# Reading a minibinder interface on a Knr4/Smi1-like protein

The surface this binder covers combines a helix, short strands and several loops, with acidic side chains lying among hydrophobic ones. It belongs to a Knr4/Smi1-like domain-containing protein from Ktedonobacteraceae.

Target sequence: MDSDHQYDDLLTRIRAHWRPSIFPPATEEQVQETERQLGFPLPPLLRLLYTEIANGGFGPGEGIVGTPGGFRMTTPSLFDGPKLDIVQSYRREISEAQTLLHLEDYEEIPCTLNVWYNLGNVWEERAIQSYHYELPDHAWPTYMLPLCYHGCTCFTSIDAISGRLFNERNECVAASLEKWFENRLAGARM

Starting binder, a helical miniprotein of 92 residues: SIEEIKKAAERVKKAIKEGDPDRGKLSGELARLVFEQAGAPNEDAEEVIRLVEQGKLDEAEEKIRKVVREKNPQSWKQAFRAVRELKALFAQ

Predicted starting complex, target first:
């Protein structure tokens, strides 16, 4: 049983506010396979939303993207694009970054991520080893997950490292997924 | 605005399909709207827009790559995607 009670009120409000998704909650196996395919853990609240509410398809916009087998979101494209799950969407972002930068050989730079894990009845921050691209004068963010499509070219992404949310202009729009949902819930009541 | 971008994209798609002589100009207008959505266009963005208007889509793509490598404007990813989508439409 997930014993993370800090989100129980938020989950209840989310269930009450948006129409139920047609997708059932993700199984633990689906989430673990998703994390294996991504190469890094999902943000803890996102993981909980998948297992406790639905495998995507609820929330703002078209609904948040699901894992494979769940809700597939419209790609952020000017002309009709495919619908993709979170793994496919992430891989598209990485592939486009590689194409933009003329990087035929992806150079992985070891780094340490501090991520939150569900260890039964407690969430703990843990350091894991991972990789990112290294570019002149900066590091290209390789842990940005497309989360939610809002129409045309407008979308929200979540940085799996910091948990911060960014719009299509790379402006931070919420400090956390919890805050992002709270803002949407508050705005909808108005 | 997002609505303006969507309308401009539909006009471009139609113009390319029909071989409209204004398809280059319309593509440039779409590119301008994309840059405006990402932030105010600067002189590098204006050069990209001109290249798009002239149908020099390979050169536009290369200019974007150069700007990103030298200045790392993360917001230019959308413009890059737009130019690549335009190249695909013109190739049909």
């Amino acid at each position: 049983m997930d014993s993370d009670h800090q989100y129980d009120d938020l989950l209840t409000r989310i269930r009450a506010h948006w129409r139920p998704s047609i997708f059932p909650p993700a199984t633990e196996e689906q989430v673990q396979e998703t994390e294996r395919q991504l190469g890094f853990p999902l943000p803890p609240l996102l993981r909980l939303l998948y297992t406790e509410i639905a495998n995507g398809g609820f929330g703002p916009g078209e609904g948040i993207v699901g894992t494979p087998g769940g809700f597939r979101m419209t790609t952020p494209s000017l002309f009709d694009g495919p619908k993709l799950d979170i793994v496919q969407s992430y891989r598209r972002e990485i592939s486009e970054a590689q194409t933009l930068l003329h990087l035929e050989d992806y150079e992985e730079i070891p780094c340490t991520l501090n991520v939150w894990y569900n260890l039964g009845n407690v969430w703990e921050e843990r350091a894991i080893q991972s990789y990112h691209y290294e570019l002149p004068d900066h590091a290209w963010p390789t842990y940005m997950l497309p989360l939610c499509y809002h129409g045309c070219t407008c979308f929200t992404s979540i940085d799996a490292i910091s948990g911060r949310l960014f719009n299509e202009r790379n402006e931070c729009v919420a400090a956390s997924l919890e805050k992002w949902f709270e803002n949407r819930l508050a705005g909808a009541r108005m | 605005s997002i609505e303006e971008i969507k309308k401009a994209a539909e006009r471009v798609k139609k113009a390319i399909k029909e071989g409209d002589p204004d398809r280059g100009k319309l593509s440039g207008e779409l590119a301008r709207l994309v840059f405006e959505q990402a932030g105010a266009p600067n002189e590098d963005a204006e050069e990209v827009i001109r290249l798009v208007e002239q149908g020099k889509l390979d050169e536009a793509e290369e200019k974007i790559r150069k700007v990103v490598r030298e200045k790392n404007p993360q917001s230019w990813k959308q413009a890059f995607r737009a130019v690549r989508e335009l190249k695909a439409l013109f190739a049909q």

Every structure and binding effect here is computed, and none is measured. Each step makes replacements in the incumbent, the best binder so far.

## The Phe79 loop and the target helix

Binder Glu85 hydrogen-bonds to the target backbone at Leu78 and Phe79. Binder Glu36 grazes target Arg169, while Arg69 bonds to the backbone of target Leu101 and Phe80 rests on target Leu100. With E36R, R69H, F80Y and E85L, would predicted binding strengthen? No, it weakens, and no reliable pose emerges. Leucine cannot supply glutamate's side-chain hydrogen bonds, one possible cause among several.

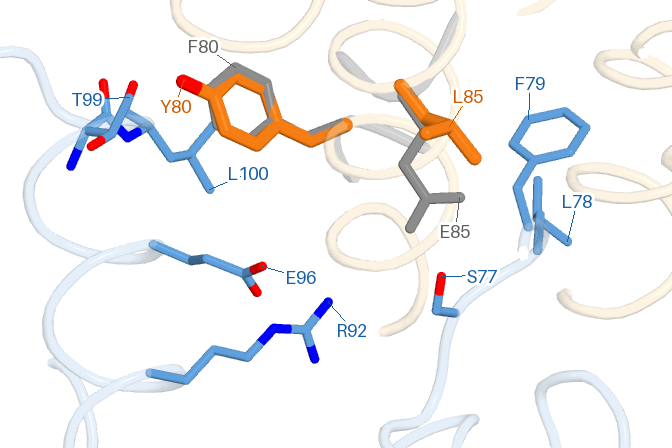
E85L and F80Y, laid onto the earlier pose near target Leu78, Phe79 and Leu100, with old side chains gray, new ones orange and target residues blue. The close-ups each come from a single predicted structure, whose polar contacts are dashed; the text counts only contacts that most of the models share.

Binder Ala9 touches target Phe79, and binder Lys13 forms a salt bridge with target Asp80. Is A9Q with K13L and E85I an improvement or a regression? A predicted regression, with uncertain placement. Both the salt bridge and Glu85's hydrogen bonds become impossible, and either loss could matter.

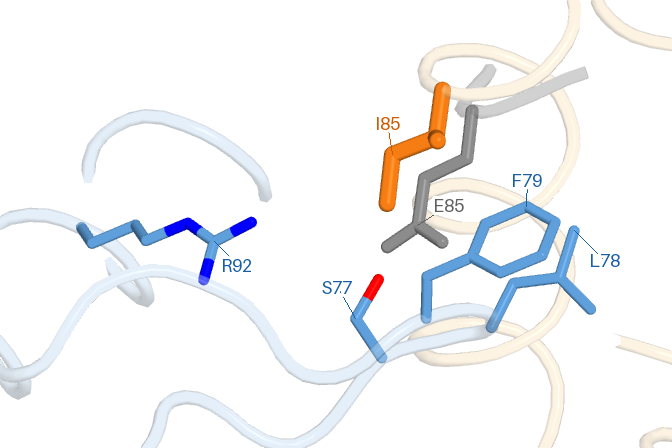
E85I beside target Ser77, Leu78 and Phe79.

Binder Arg84 lies against target Thr99, near Arg69's bond to target Leu101. Will the target be held less tightly after R69L and R84I? No, about equally tightly in the prediction. Leu69 leans on target Leu101 and Ile84 makes no lasting contact, suggesting that neither arginine is essential. The incumbent stays.

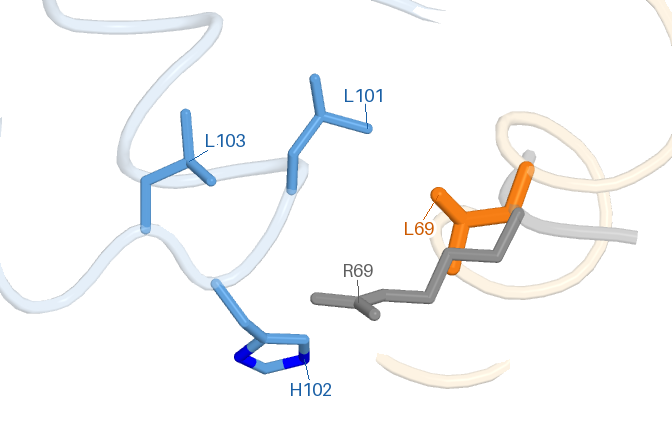
R69L beside target Leu101, His102 and Leu103.

## Around Cys152 and Arg169

Binder Lys6 just reaches target Cys152, while Glu36 and Ala38 skim target Arg169. Could K6Y, E36Y and A38M boost affinity? Predicted binding stays level, so they are dropped. Tyr6 settles against target Cys152, but Tyr36 finds no steady partner and Met38 remains marginal. Extra bulk here apparently adds little.

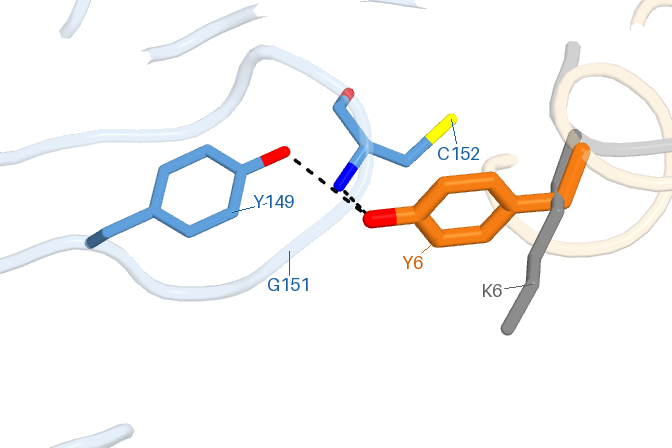
K6Y beside target Tyr149, Gly151 and Cys152.

Binder Gln37 and Gln78 make backbone-mediated hydrogen bonds with target Arg169 and Glu168, respectively. Binder Gln74 touches target Asn170, and Leu89 touches target Phe79. Would Q37E, Q74D, Q78H and L89W strengthen binding? No, it is predicted to weaken, with no dependable pose. New acids near target Glu168 may be repelled, though the replacements cannot be separated.

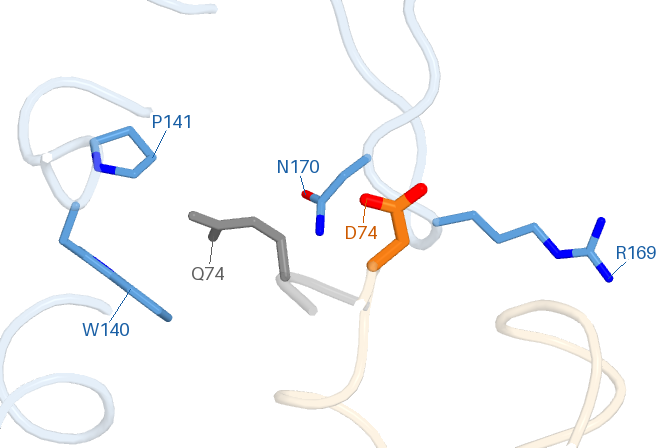
Q74D, laid onto the earlier pose near target Trp140, Pro141 and Asn170.

Binder Asn72 meets target His138, and Gln78 lies along target Glu168. Do N72V and Q78R improve on the incumbent? They are a computed regression, and docking is uncertain. Arginine might seem a natural partner for that glutamate, but it could also repel target Arg169, and valine may strain the binder's loop.

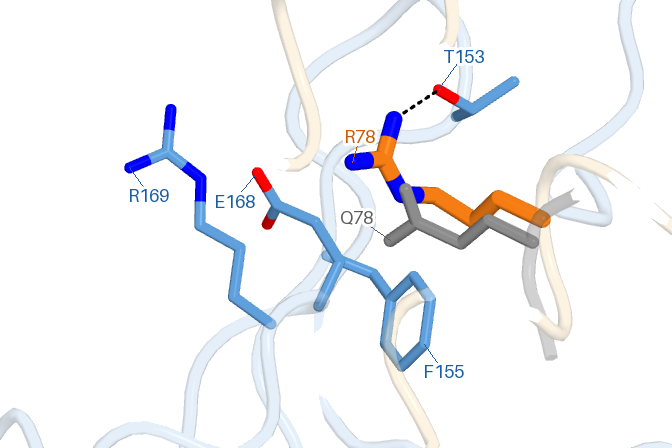
Q78R beside target Thr153, Phe155, Glu168 and Arg169.

## The acidic helix face and its neighbours

Binder Arg81 forms salt bridges with target Glu93 and Glu96, Val68 touches target Leu100, and Ala9 and Lys13 meet the target's Phe79 loop. Will binding loosen after A9I, K13Y, V68H and R81S? Yes, the prediction is weaker, without a trustworthy pose. Serine cannot balance those acids, a plausible but unisolated cause.

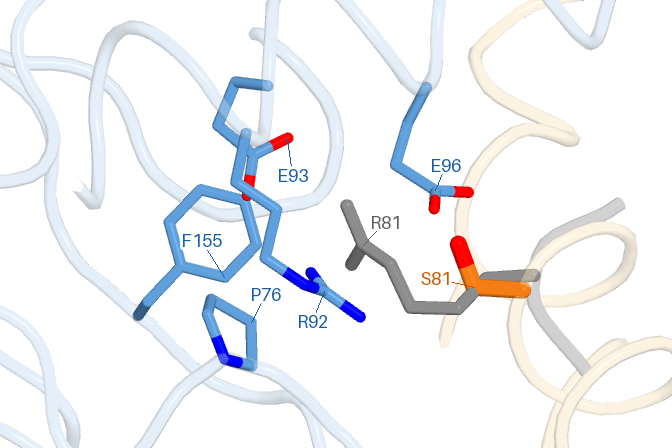
R81S beside target Arg92, Glu93 and Glu96.

Binder Ile64 brushes target Leu100, and Glu85 holds the target's loop backbone. Could I64V with E85Y raise affinity? No, they likely reduce it, and the computed pose is unreliable. Leucine, isoleucine and tyrosine at 85 all accompany losses, which suggests that glutamate's short, hydrogen-bonding carboxylate suits this loop.

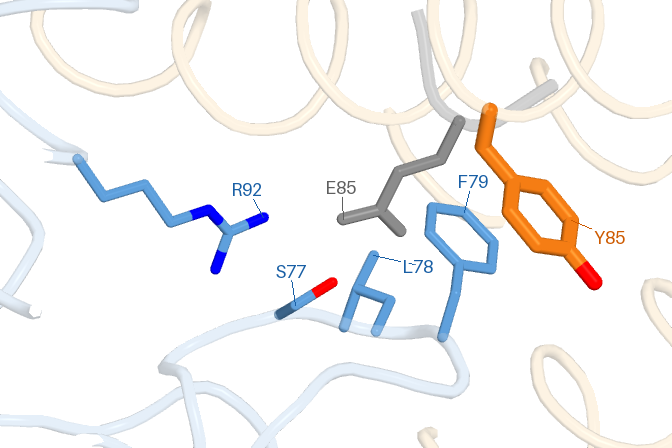
E85Y beside target Ser77, Leu78 and Phe79.

## The cysteine patch

Binder Ile2 covers target Cys152 and Cys154, with Lys6 at the fringe. If the binder carried I2R and K6R, would binding get stronger? Yes, in the prediction, and this becomes the incumbent. Both arginines lie against target Cys152, and Arg2 also covers Cys154. Binder Gln37 and Lys77 gain hydrogen bonds to target Thr153 and the Glu93 backbone, respectively. Arginine's long stem may preserve packing while its charged tip stays solvated.

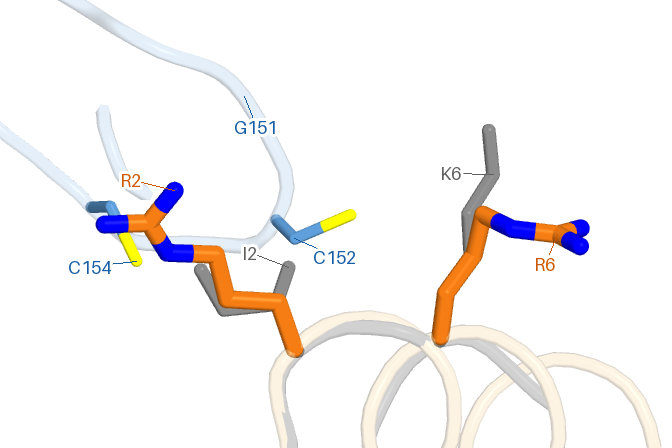
I2R and K6R beside target Gly151, Cys152 and Cys154.

## Around Leu100 and Pro141

Binder Pro73 has no steady target contact, and Arg84 now only skims target Thr99. Are P73Y and R84Q a gain or a loss? A predicted loss. Tyr73 finds no partner and Gln84 remains marginal, so the contacts do not explain it.

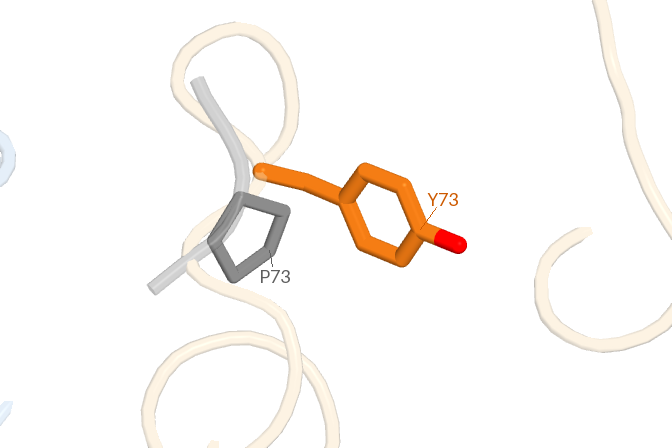
P73Y, with no target residue close enough to draw.

Binder Arg69 now just grazes target Leu101 and His102. Will R69A, paired with P73Y at the unengaged proline, loosen the hold? Yes, predicted binding falls. Ala69 brushes target His138, and Tyr73 again lacks a steady partner. Binder Arg65 loses its hydrogen bond to target His102, which may contribute.

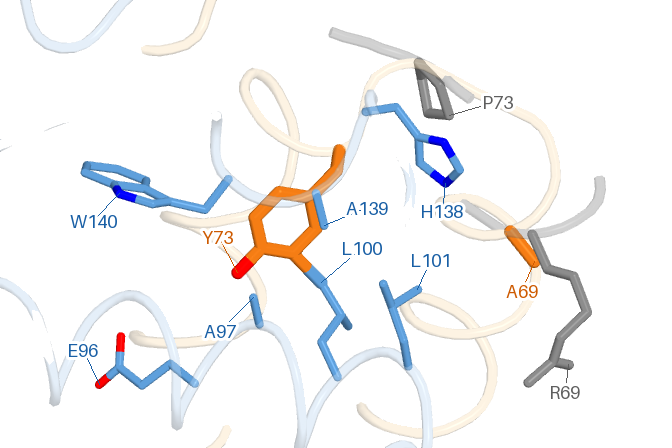
R69A and P73Y near target Leu100, Leu101 and His138.

Binder Asn72 bonds to target His138, Gln78 bonds to the backbone of target Glu168, and Phe80 touches target Thr99 and Leu100. Could N72G, P73Y, Q78I and F80Y boost affinity? Yes, predicted binding improves, and all are carried forward.

The pose shifts. Binder Tyr73 nestles among target Glu93, Glu96, Ala97, Leu100 and Pro141, hydrogen-bonding to Glu96 and, backbone to backbone, to Ala139. Binder Ile78 meets target Pro76, Thr153 and Phe155, while Tyr80 covers target Glu96 and Leu100. Binder Lys13 gives up its salt bridge. Flexible Gly72 may let the tyrosine reach this pocket, but no replacement can take sole credit.

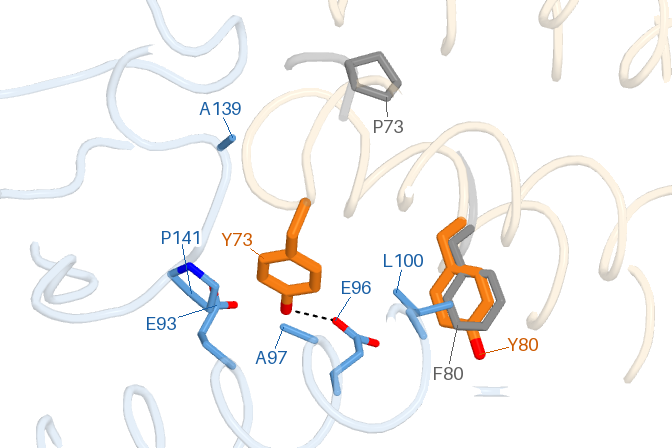
P73Y and F80Y near target Glu96, Leu100 and Pro141, with the old binder laid onto the new pose.

Binder Ala9 touches target Phe79, and Arg65 spans target Leu100 and Leu103. Would A9G and R65K strengthen binding? Yes, the model favors them, and both are kept. Gly9 only grazes target Phe79, and Lys65 retains target Leu100. Binder Arg69 and Tyr73 gain hydrogen bonds to the target backbone at Leu100 and Glu93, respectively, perhaps because smaller side chains let the binder settle.

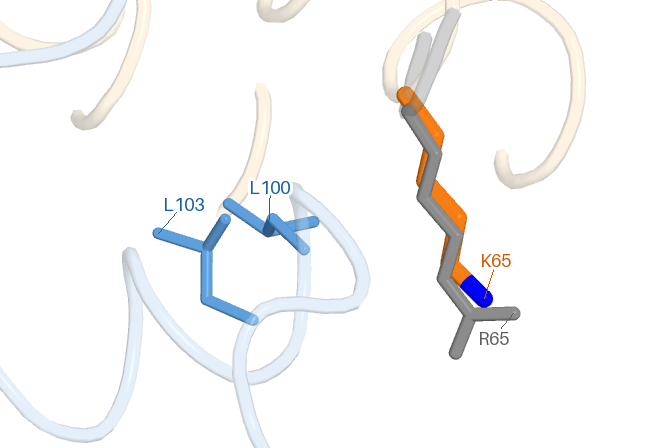
R65K beside target Leu100 and Leu103.

Binder Arg69 now bonds to target Leu100's backbone and to His102, whereas Pro41 and Lys71 have no regular partners. Is the P41S, R69A and K71F variant better or worse? Better, as computed, and it becomes the incumbent. None of the new residues holds a target contact, and Tyr73 loses its bond to target Glu93, so the contacts leave this gain unexplained.

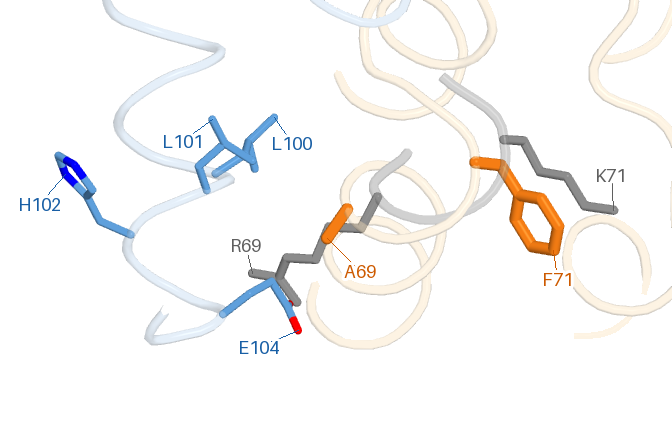
R69A and K71F near target Leu100, Leu101 and His102.

Binder Tyr73 occupies the pocket beside target Pro141, and Tyr80 covers target Glu96 and Leu100. Will Y73L and Y80R weaken the grip? Yes, predicted binding is far weaker. Leu73 makes no lasting contact, Arg80 keeps only target Leu100, and binder Lys77 slips off target Glu93 and Phe155. Leucine probably lacks the reach and polar tip that this pocket favors.

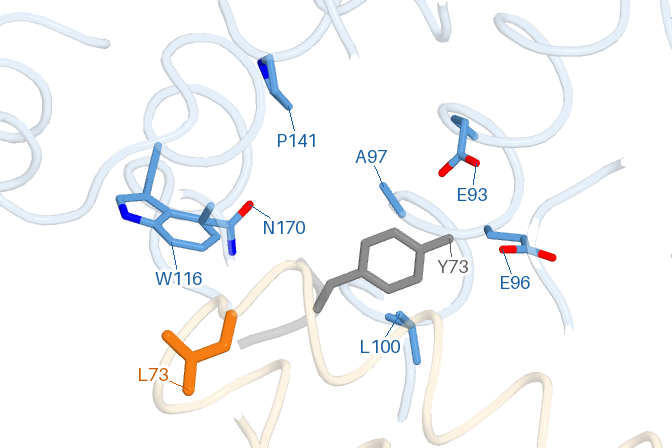
Y73L near target Glu96, Ala97, Leu100 and Pro141.

## Glu168 and the surrounding surface

Binder Gln37 touches target Cys154 and hydrogen-bonds to Glu168 and Arg169, while binder Ala38 skims the latter pair. Could Q37E and A38K boost affinity? No, the expected drop is large. Lys38 gains a salt bridge to target Glu168 and a bond to Thr153, but Glu37 keeps only its backbone bond to target Arg169. Swapping a hydrogen-bond donor for an acid beside another acid may outweigh the new bridge.

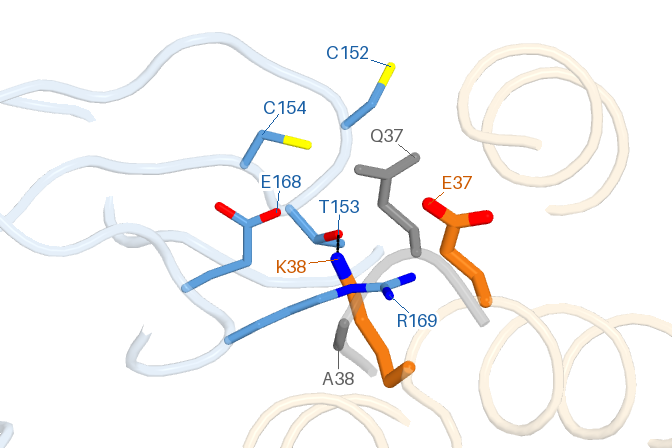
Q37E and A38K beside target Cys154, Glu168 and Arg169.

Binder Lys13 rests on target Phe79, Lys66 has no steady partner, and Tyr73 fills its pocket. Would K13L, K66R and Y73S tighten binding? No, it is predicted to weaken sharply. Leu13 keeps target Phe79 and Arg66 stays unengaged, but Ser73 merely brushes target His138. The emptied pocket is the likeliest cause.

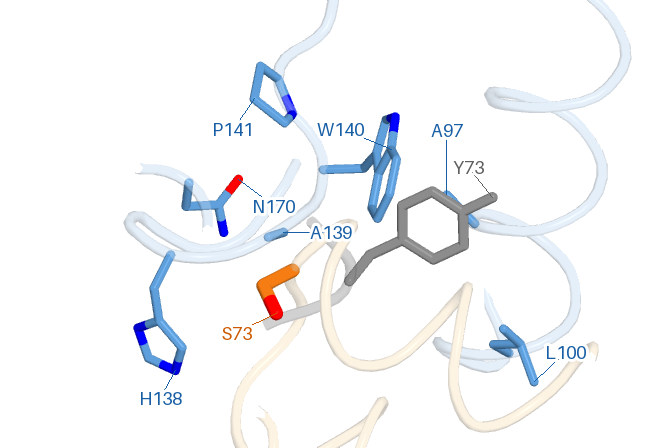
Y73S near target Leu100, His138 and Pro141.

Binder Arg2 covers the target's Cys152 and Cys154 and bonds to its His150 backbone, while binder Glu36 makes a backbone bond to target Arg169. Are R2Q and E36Q an improvement or a regression? Neither: they are predicted to perform on par, so the incumbent stays. Both retain those contacts, and Gln2 adds a bond to target Gly151's backbone. Charge seems dispensable at these positions.

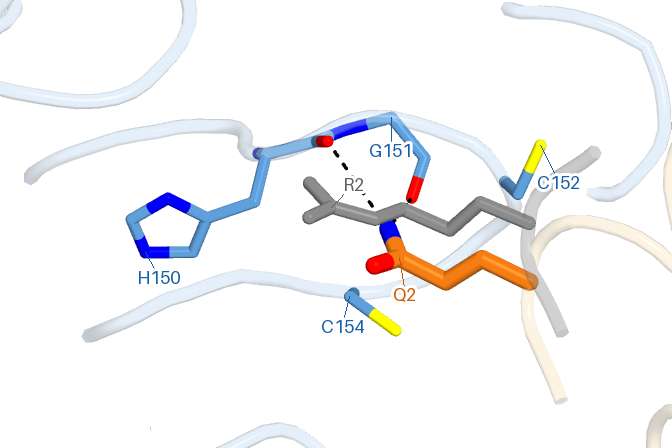
R2Q beside target His150, Gly151, Cys152 and Cys154.

## What this target wants

The best design carries I2R, K6R, A9G, P41S, R65K, R69A, K71F, N72G, P73Y, Q78I and F80Y. Its modelled interface is confident, and its predicted binding is far better than the starting binder's.

Its sequence: SREEIRKAGERVKKAIKEGDPDRGKLSGELARLVFEQAGASNEDAEEVIRLVEQGKLDEAEEKIKKVVAEFGYQSWKIAYRAVRELKALFAQ

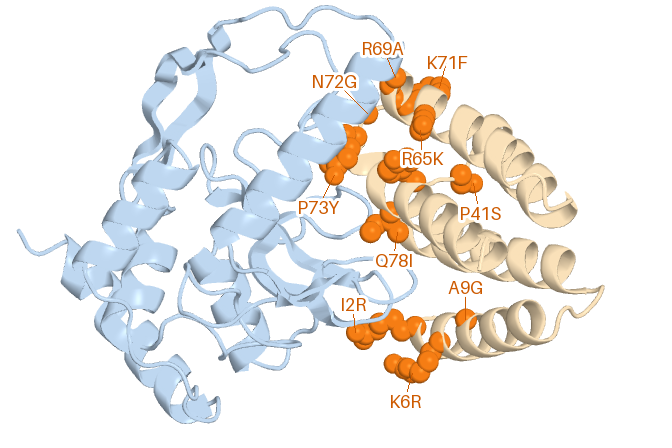
The whole final complex, with the target pale blue, the binder pale orange and side chains that differ from the start as orange spheres.

The predictions favor tyrosine at binder position 73, between target Glu96, Leu100 and Pro141, but only in the pose reached together with Gly72, hydrophobic Ile78 and aromatic Tyr80. They favor basic binder residues at 77 and 81 against the target's acidic helix, Glu85 against the backbone of its Phe79 loop, and neutral Gln37 beside its Glu168. Long polar side chains at binder positions 2 and 6 suit the cysteine patch, while 69 needs no target contact.

The predictions argue against shrinking binder Tyr73, making position 37 acidic, or trading Glu85 or Arg81 for uncharged residues. Each of these warnings is an inference from replacements made in combination.